Biochemist: Which surface of the target does the binder cover?

Structural biologist: A helical face of a DUF4351 domain-containing protein from Okeania sp. KiyG1, where leucines and isoleucine lie beside polar and charged side chains. The structures and binding effects here are all computed predictions, not measurements.

Biochemist: The target sequence is: MEFLSTIEELAIERGQKIGQEIGQEIGAKANCRQNILDLLEKRFNSLPETLIKAINEINDLALLKRLLLETITVNSVAEFEELIKDDSFREN

Our 89-residue minibinder starts as: SPPETPEEILERKRRRVASELRRLEREGPEASLRSYEDVAAELRAEFRREVARYLEEGVPDAERFAEHAENIAENLVDALIELGRERNR

Computed backbone of the complex, before any changes:
């Protein structure tokens, strides 16, 4: 096993740190998506596959957090689906 | 008339919290950070009561359920407080 140069060690360390930060953001989004799905399932028992897919395709953490709050206020799965499609809600 | 079922109690509590969230949304920038914190505390309390009921029922894997419910409650609380801070900058 050859020793790495200082430059190679710094590049590897930087790459590991970047990968760690990417993983944490991916994890935060995945966690929020699962919370949304769990809360909707608890309230409405089952969710359309199309809704599950739509939630899993959202990559904006701020939007996911707003949708998480909406799981408490919506009166139906259909109402929640309308929020996801609403350009005004998504741009907010 | 008969007493409320646990499901009816949970739905009544959800409706109360939803009314508070809708009020905060209608107030917009005028809602204080304290108002968001009060609603967040109520959300946390509702989740904790449900977790306690689940544990009392003795269902399998109760500790994993409790950790999951805590995660949900904390994310809801964080989202509410973050929203309150953004609106009161």
């Amino acid at each position: 096993m050859e020793f790495l140069s200082t430059i190679e060690e710094l590049a590897i360390e930087r790459g590991q740190k970047i990968g760690q930060e990417i993983g944490q953001e991916i994890g935060a989004k995945a966690n929020c998506r699962q919370n949304i799905l769990d809360l909707l399932e608890k309230r409405f028992n089952s969710l359309p596959e199309t809704l599950i897919k739509a939630i899993n395709e959202i990559n904006d953490l701020a939007l996911l957090k707003r949708l998480l709050l909406e799981t408490i206020t919506v009166n139906s799965v259909a109402e929640f689906e309308e929020l996801i499609k609403d350009d005004s809600f998504r741009e907010n | 008339s008969p007493p409320e079922t646990p499901e009816e109690i949970l739905e009544r509590k959800r409706r109360r919290v939803a009314s508070e969230l809708r009020r905060l949304e209608r107030e917009g920038p005028e809602a204080s950070l304290r108002s968001y914190e009060d609603v967040a505390a109520e959300l946390r309390a509702e989740f904790r009561r449900e977790v306690a009921r689940y544990l009392e029922e003795g269902v399998p894997d109760a500790e994993r359920f409790a950790e999951h419910a805590e995660n949900i409650a904390e994310n809801l609380v964080d989202a509410l407080i973050e929203l309150g801070r953004e609106r009161n900058r």

How do they meet?

Structural biologist: The binder's first helix rests against target Ile72 and Thr73. Its third runs past target Leu39, Leu68 and Leu69, hydrogen-bonding to Asn31, Asn35 and Asp38. Each trial mutates the running best and is compared with it.

Biochemist: Might the R14M, H68W variant be expected to bind more poorly?

Structural biologist: No; it should bind better, and becomes the running best. In the first helix, Arg14 sat near the target's like-charged Arg43; Met14 nestles against target Leu39 and Ile72. In the third, Trp68 keeps histidine's hydrogen bond to target Asp38 and adds packing against Asp38 and Lys42. Less repulsion and more buried surface could both help.

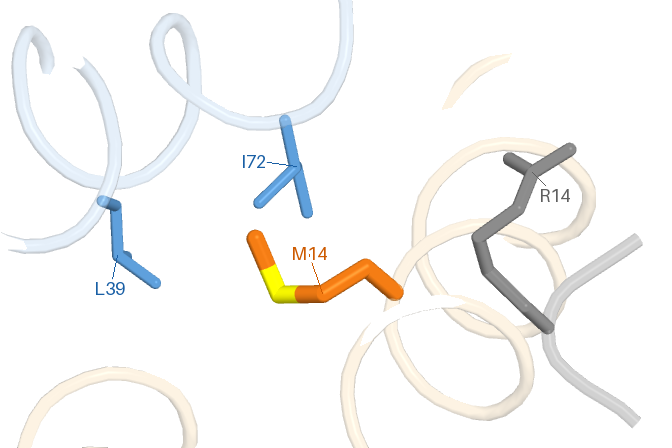
R14M beside target Leu39 and Ile72, with the old binder laid onto the new pose, the old side chain gray, the new orange and target residues blue. The close-ups each come from a single predicted structure, whose polar contacts are dashed; the description keeps to bonds found in a majority of the models.

Biochemist: Say we engineer in R15A, I72A and I81V. Gain, loss, or no real change?

Structural biologist: A large predicted loss. Binder positions 15 and 81 make no lasting target contact, before or after. Suspicion falls on the binder's Ile72, which lay against target Asn35 and Leu39; alanine only grazes Asn35.

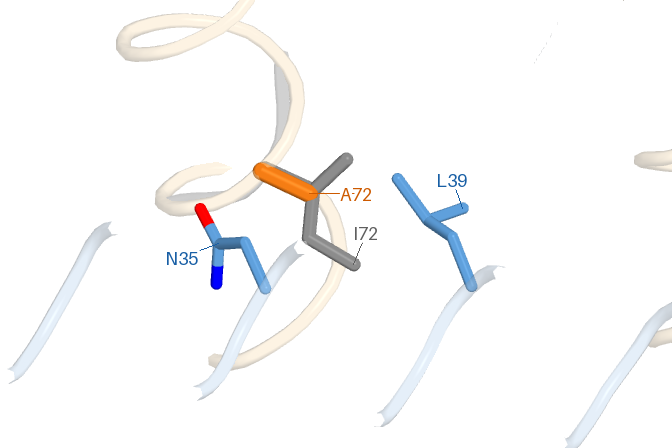
I72A with target Asn35 and Leu39.

Biochemist: Is I72A alone likely to be harmful?

Structural biologist: Yes, likely very harmful. Alanine again falls short of target Leu39, and binder Asn75 loses its hydrogen bond to target Asn35. Isoleucine's bulk apparently fills the space and steadies its neighbors.

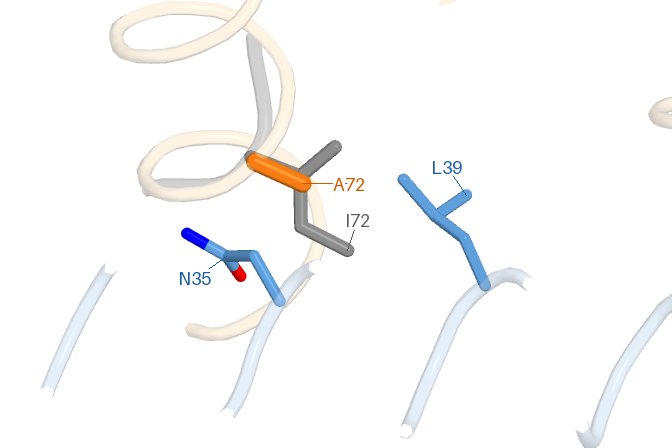
I72A alone, with target Asn35 and Leu39.

Biochemist: Is R15A alone neutral for binding?

Structural biologist: Yes, about neutral in the prediction. Neither side chain engages the target, which probably explains the tolerance. The running best keeps Arg15.

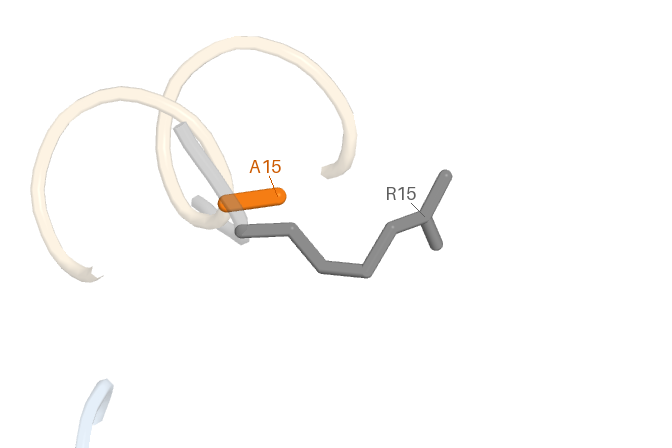
R15A, with no target residue close enough to draw.

Biochemist: Judge the E82F, E86L variant: does binding drop?

Structural biologist: Yes, predicted binding drops sharply. Late in the binder's third helix, Phe82 settles against target Ala62 and Lys65, where glutamate only brushed Lys65. But Leu86 gives up the salt bridge to target Arg66, and binder Trp68 loses packing. This positively charged patch may prefer acidic partners.

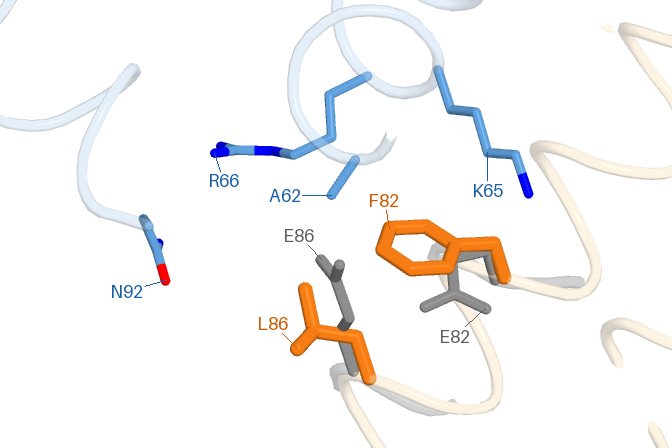
E82F and E86L with target Ala62, Lys65, Arg66 and Asn92.

Biochemist: Might M14V, V17I and I72A together be expected to weaken binding?

Structural biologist: Yes, much poorer binding is expected. The binder's shorter Val14 keeps target Ile72 but loses Leu39, Ile17 loses its hold on target Ile72, and Ala72 again misses Leu39. Since I72A is damaging alone, the other mutations can't be judged.

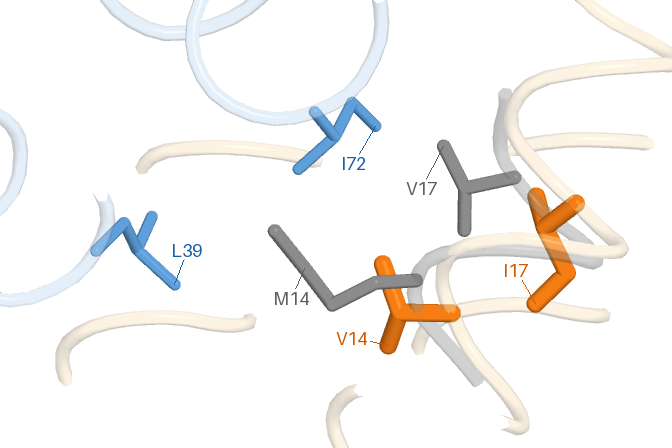
M14V and V17I with target Leu39 and Ile72.

Biochemist: Say we introduce L10R, N75D and E86R. Gain, loss, or little change?

Structural biologist: A heavy predicted loss, with no reliable binding arrangement. Binder Leu10 skimmed target Leu39, Asn75 hydrogen-bonded to target Asn31 and Asn35, and Glu86 paired with target Arg66. Aspartate lacks asparagine's hydrogen-bond donor and Arg86 could repel Arg66, but neither explanation is isolated.

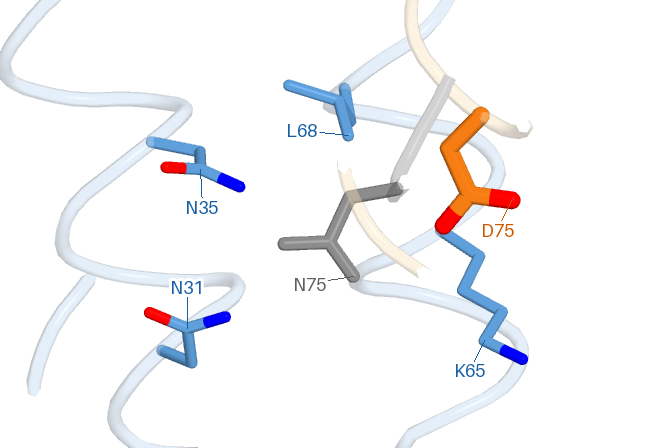
N75D with target Asn31, Asn35, Lys65 and Leu68.

Biochemist: Is L21W with N75H likely to be harmful?

Structural biologist: Yes, likely severely; the binder can't be placed with confidence. Its Leu21 rested on target Leu69, where tryptophan may be too large, and histidine may not reproduce Asn75's hydrogen bonds.

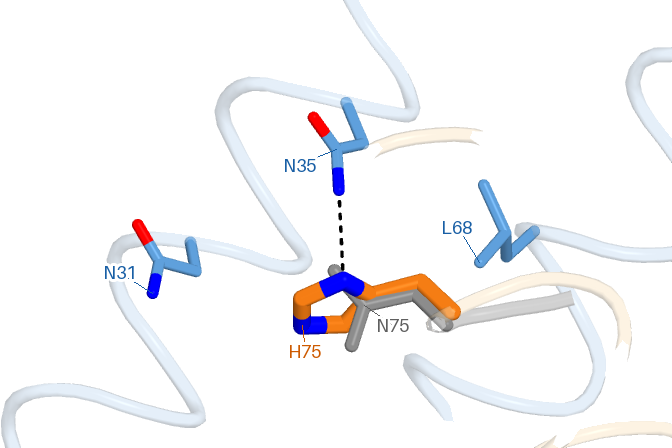
N75H with target Asn31, Asn35 and Leu68.

Biochemist: Is N75V by itself a neutral change?

Structural biologist: No, it's predicted to be very detrimental, again leaving no convincing complex. Valine's side chain cannot hydrogen-bond to target Asn31 and Asn35. Taken with the aspartate and histidine variants, this suggests the site wants asparagine's compact amide.

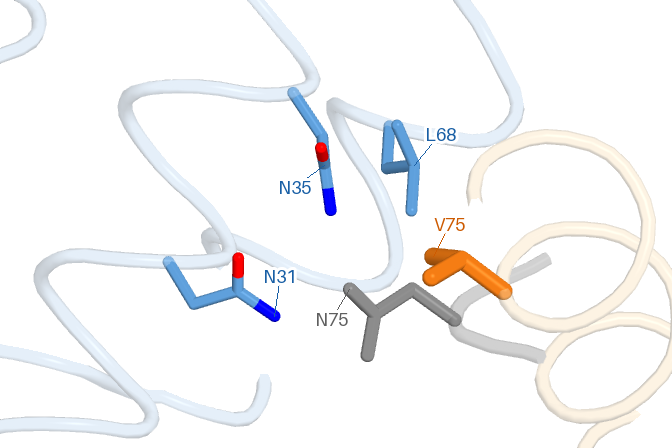
N75V with target Asn31, Asn35 and Leu68.

Biochemist: Judge L76I, A79W and L83W together: does binding drop?

Structural biologist: Yes, steeply in the prediction, and the binder's position becomes uncertain. Its Leu76 touched target Leu68, Ala79 fitted against target Lys65 and Leu69, and Leu83 met Leu69. Tryptophans plausibly overcrowd this stretch, especially in alanine's place.

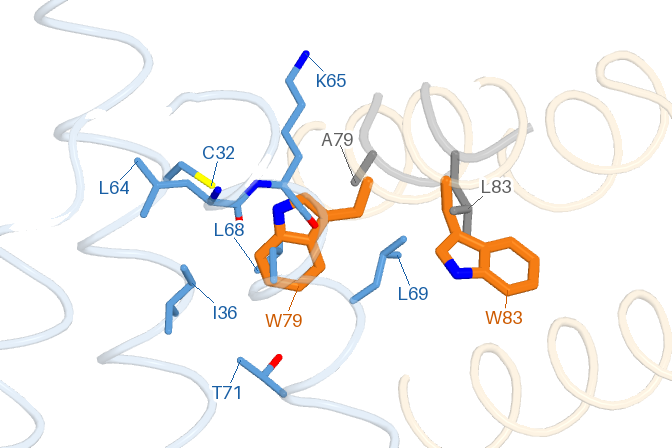
A79W and L83W laid onto the earlier pose, near target Leu64, Lys65, Leu68 and Leu69.

Biochemist: Might the L80M, E82D, E86D variant be expected to bind more poorly?

Structural biologist: Yes, poorer binding is expected. Binder Asp82 gains a salt bridge to target Lys65, but Asp86 loses the one to Arg66, and Met80 only grazes target Leu69, which leucine pressed against. Reach may matter as well as charge.

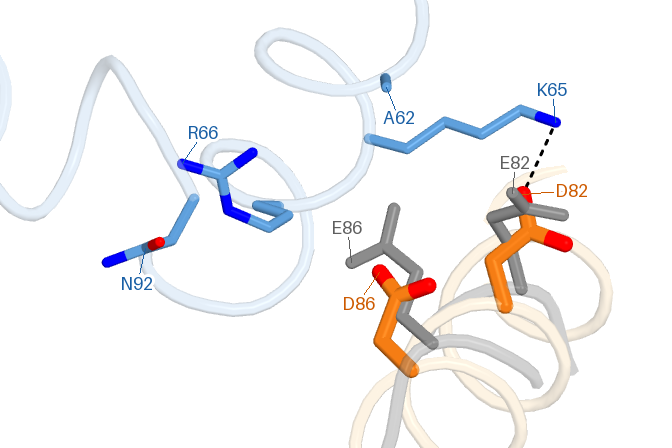
E86D and E82D with target Ala62, Lys65, Arg66 and Asn92.

Biochemist: Say we engineer in P6R, I9F and L10F. Gain, loss, or no real change?

Structural biologist: A predicted gain, and the new running best. Early in the binder's first helix, Leu10 hardly reached target Leu39, whereas Phe10 lies against target Lys42, although binder Glu7 loses its salt bridge there. The ring may suit lysine's hydrocarbon stem. Positions 6 and 9 stay clear of the target but could contribute indirectly.

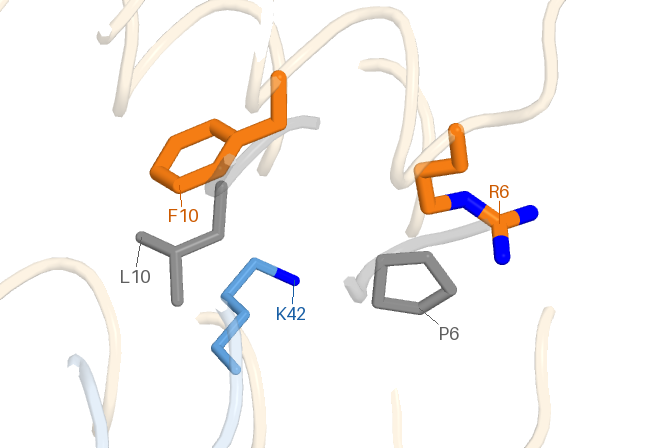
L10F and P6R with target Lys42, the old binder laid onto the new pose.

Biochemist: Is reverting with F10L and W68H likely to be harmful?

Structural biologist: Yes, likely very harmful. Both binder side chains lose target Lys42, and His68 only brushes target Asp38, without tryptophan's hydrogen bond. The large aromatics seem valuable, at least jointly.

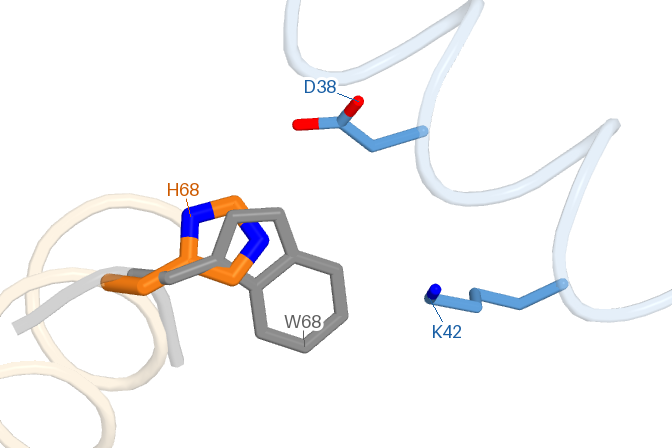
W68H with target Asp38 and Lys42.

Biochemist: Is W68F with I72F neutral?

Structural biologist: No, it's predicted to be strongly detrimental, with no dependable fit. Binder Phe68 lacks the ring NH that tryptophan offered target Asp38, and Phe72 may crowd target Asn35 and Leu39, where isoleucine fitted. Either could be responsible.

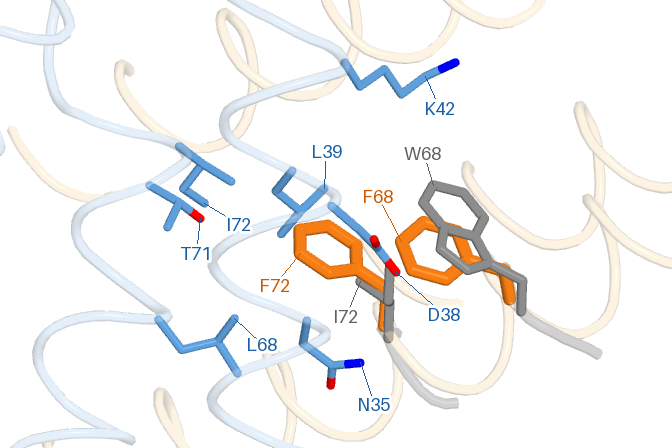
W68F and I72F laid onto the earlier pose, near target Asn35, Asp38, Leu39 and Lys42.

Biochemist: Judge the N71M, L76M, L80I variant: does binding drop?

Structural biologist: Yes, a large drop is predicted. Binder Met76 adds target Ile72 to leucine's contacts with Leu68 and Leu69, but Ile80 loosens from Leu69, and Met71 forfeits the hydrogen bonds to target Asn31 and Asn35. The extra packing apparently can't compensate.

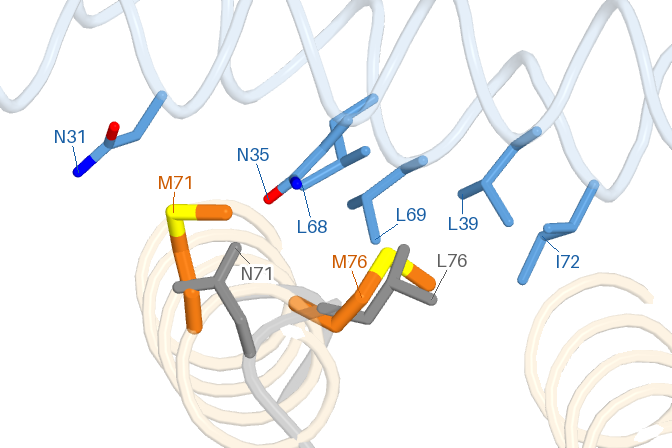
L76M and N71M with target Asn31, Asn35, Leu39, Leu68, Leu69 and Ile72.

Biochemist: Might E11R, R22M and E82I together be expected to weaken binding?

Structural biologist: Yes, weaker binding is expected, and the binder shifts. Its Glu11 and Glu82 formed salt bridges with target Arg43 and Lys65; Arg11 disengages and Ile82 merely leans on Lys65. Binder Met22 still touches target Thr73 but lacks arginine's hydrogen bond to that backbone. These polar losses probably add up.

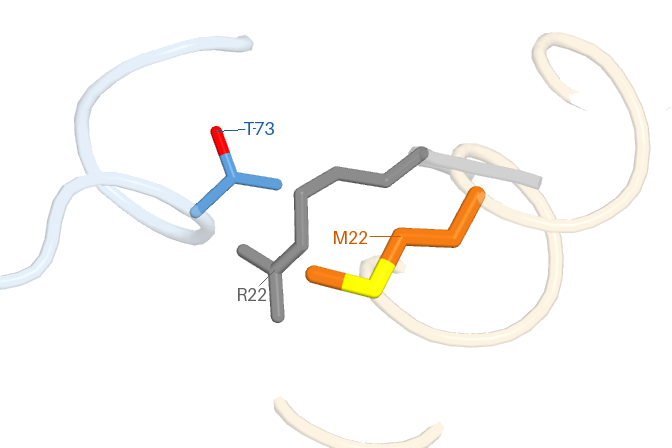
R22M with target Thr73.

Biochemist: Say we introduce V77F. Gain, loss, or no real change?

Structural biologist: A predicted gain, so it joins the running best. Neither side chain at this third-helix position stays in contact with the target, so the cause is unclear. Elsewhere, binder Phe10 and Met14 gain packing on target Leu39, and Val17 on target Ile72, while contacts with target Arg43 and Thr73 are lost. Perhaps phenylalanine adjusts how the binder's helices sit together.

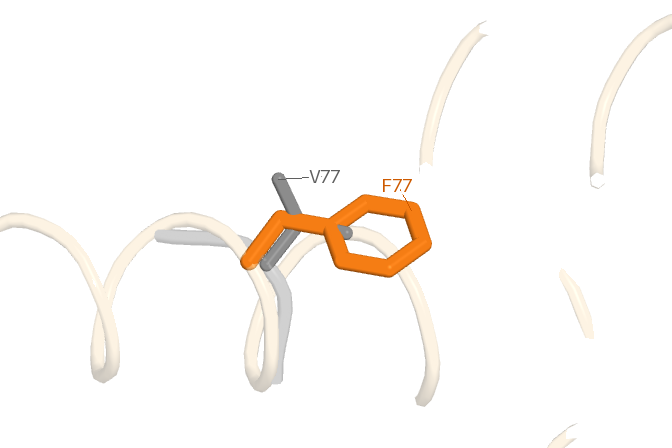
V77F, with no target residue near enough to draw.

Biochemist: Which design is best overall?

Structural biologist: The one carrying P6R, I9F, L10F, R14M, H68W and V77F. It is predicted to bind far better than the start, with a confidently modelled interface.

Its sequence is: SPPETREEFFERKMRRVASELRRLEREGPEASLRSYEDVAAELRAEFRREVARYLEEGVPDAERFAEWAENIAENLFDALIELGRERNR

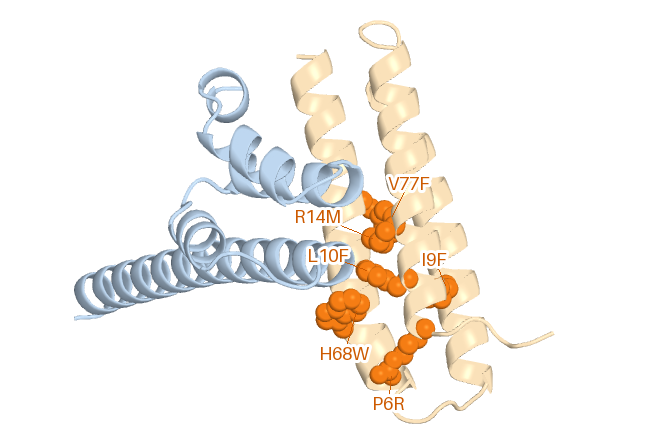
The final complex, target pale blue and binder pale orange, with side chains that differ from the start as orange spheres.

Biochemist: So what does this target want from a binder?

Structural biologist: The predictions favor hydrophobic packing beside well-matched hydrogen bonds. Single mutations make the clearest case for the binder's Ile72, against target Leu39, and Asn75, facing target Asn31 and Asn35. Combined mutations support Asn71 at that same polar site, Trp68 at target Asp38 and Lys42, and Phe10 and Met14 over target Leu39.

Around target Leu68 and Leu69, the favored binder keeps Leu76, Leu83 and a small Ala79. It also keeps Arg22 for the target's Thr73 backbone and glutamates near target Lys65 and Arg66, while Phe77 seems to help indirectly. The predictions argue against shrinking binder Ile72 or replacing Asn75 and, less directly, against crowding positions 72, 79 and 83 with aromatics or trading polar partners for grease.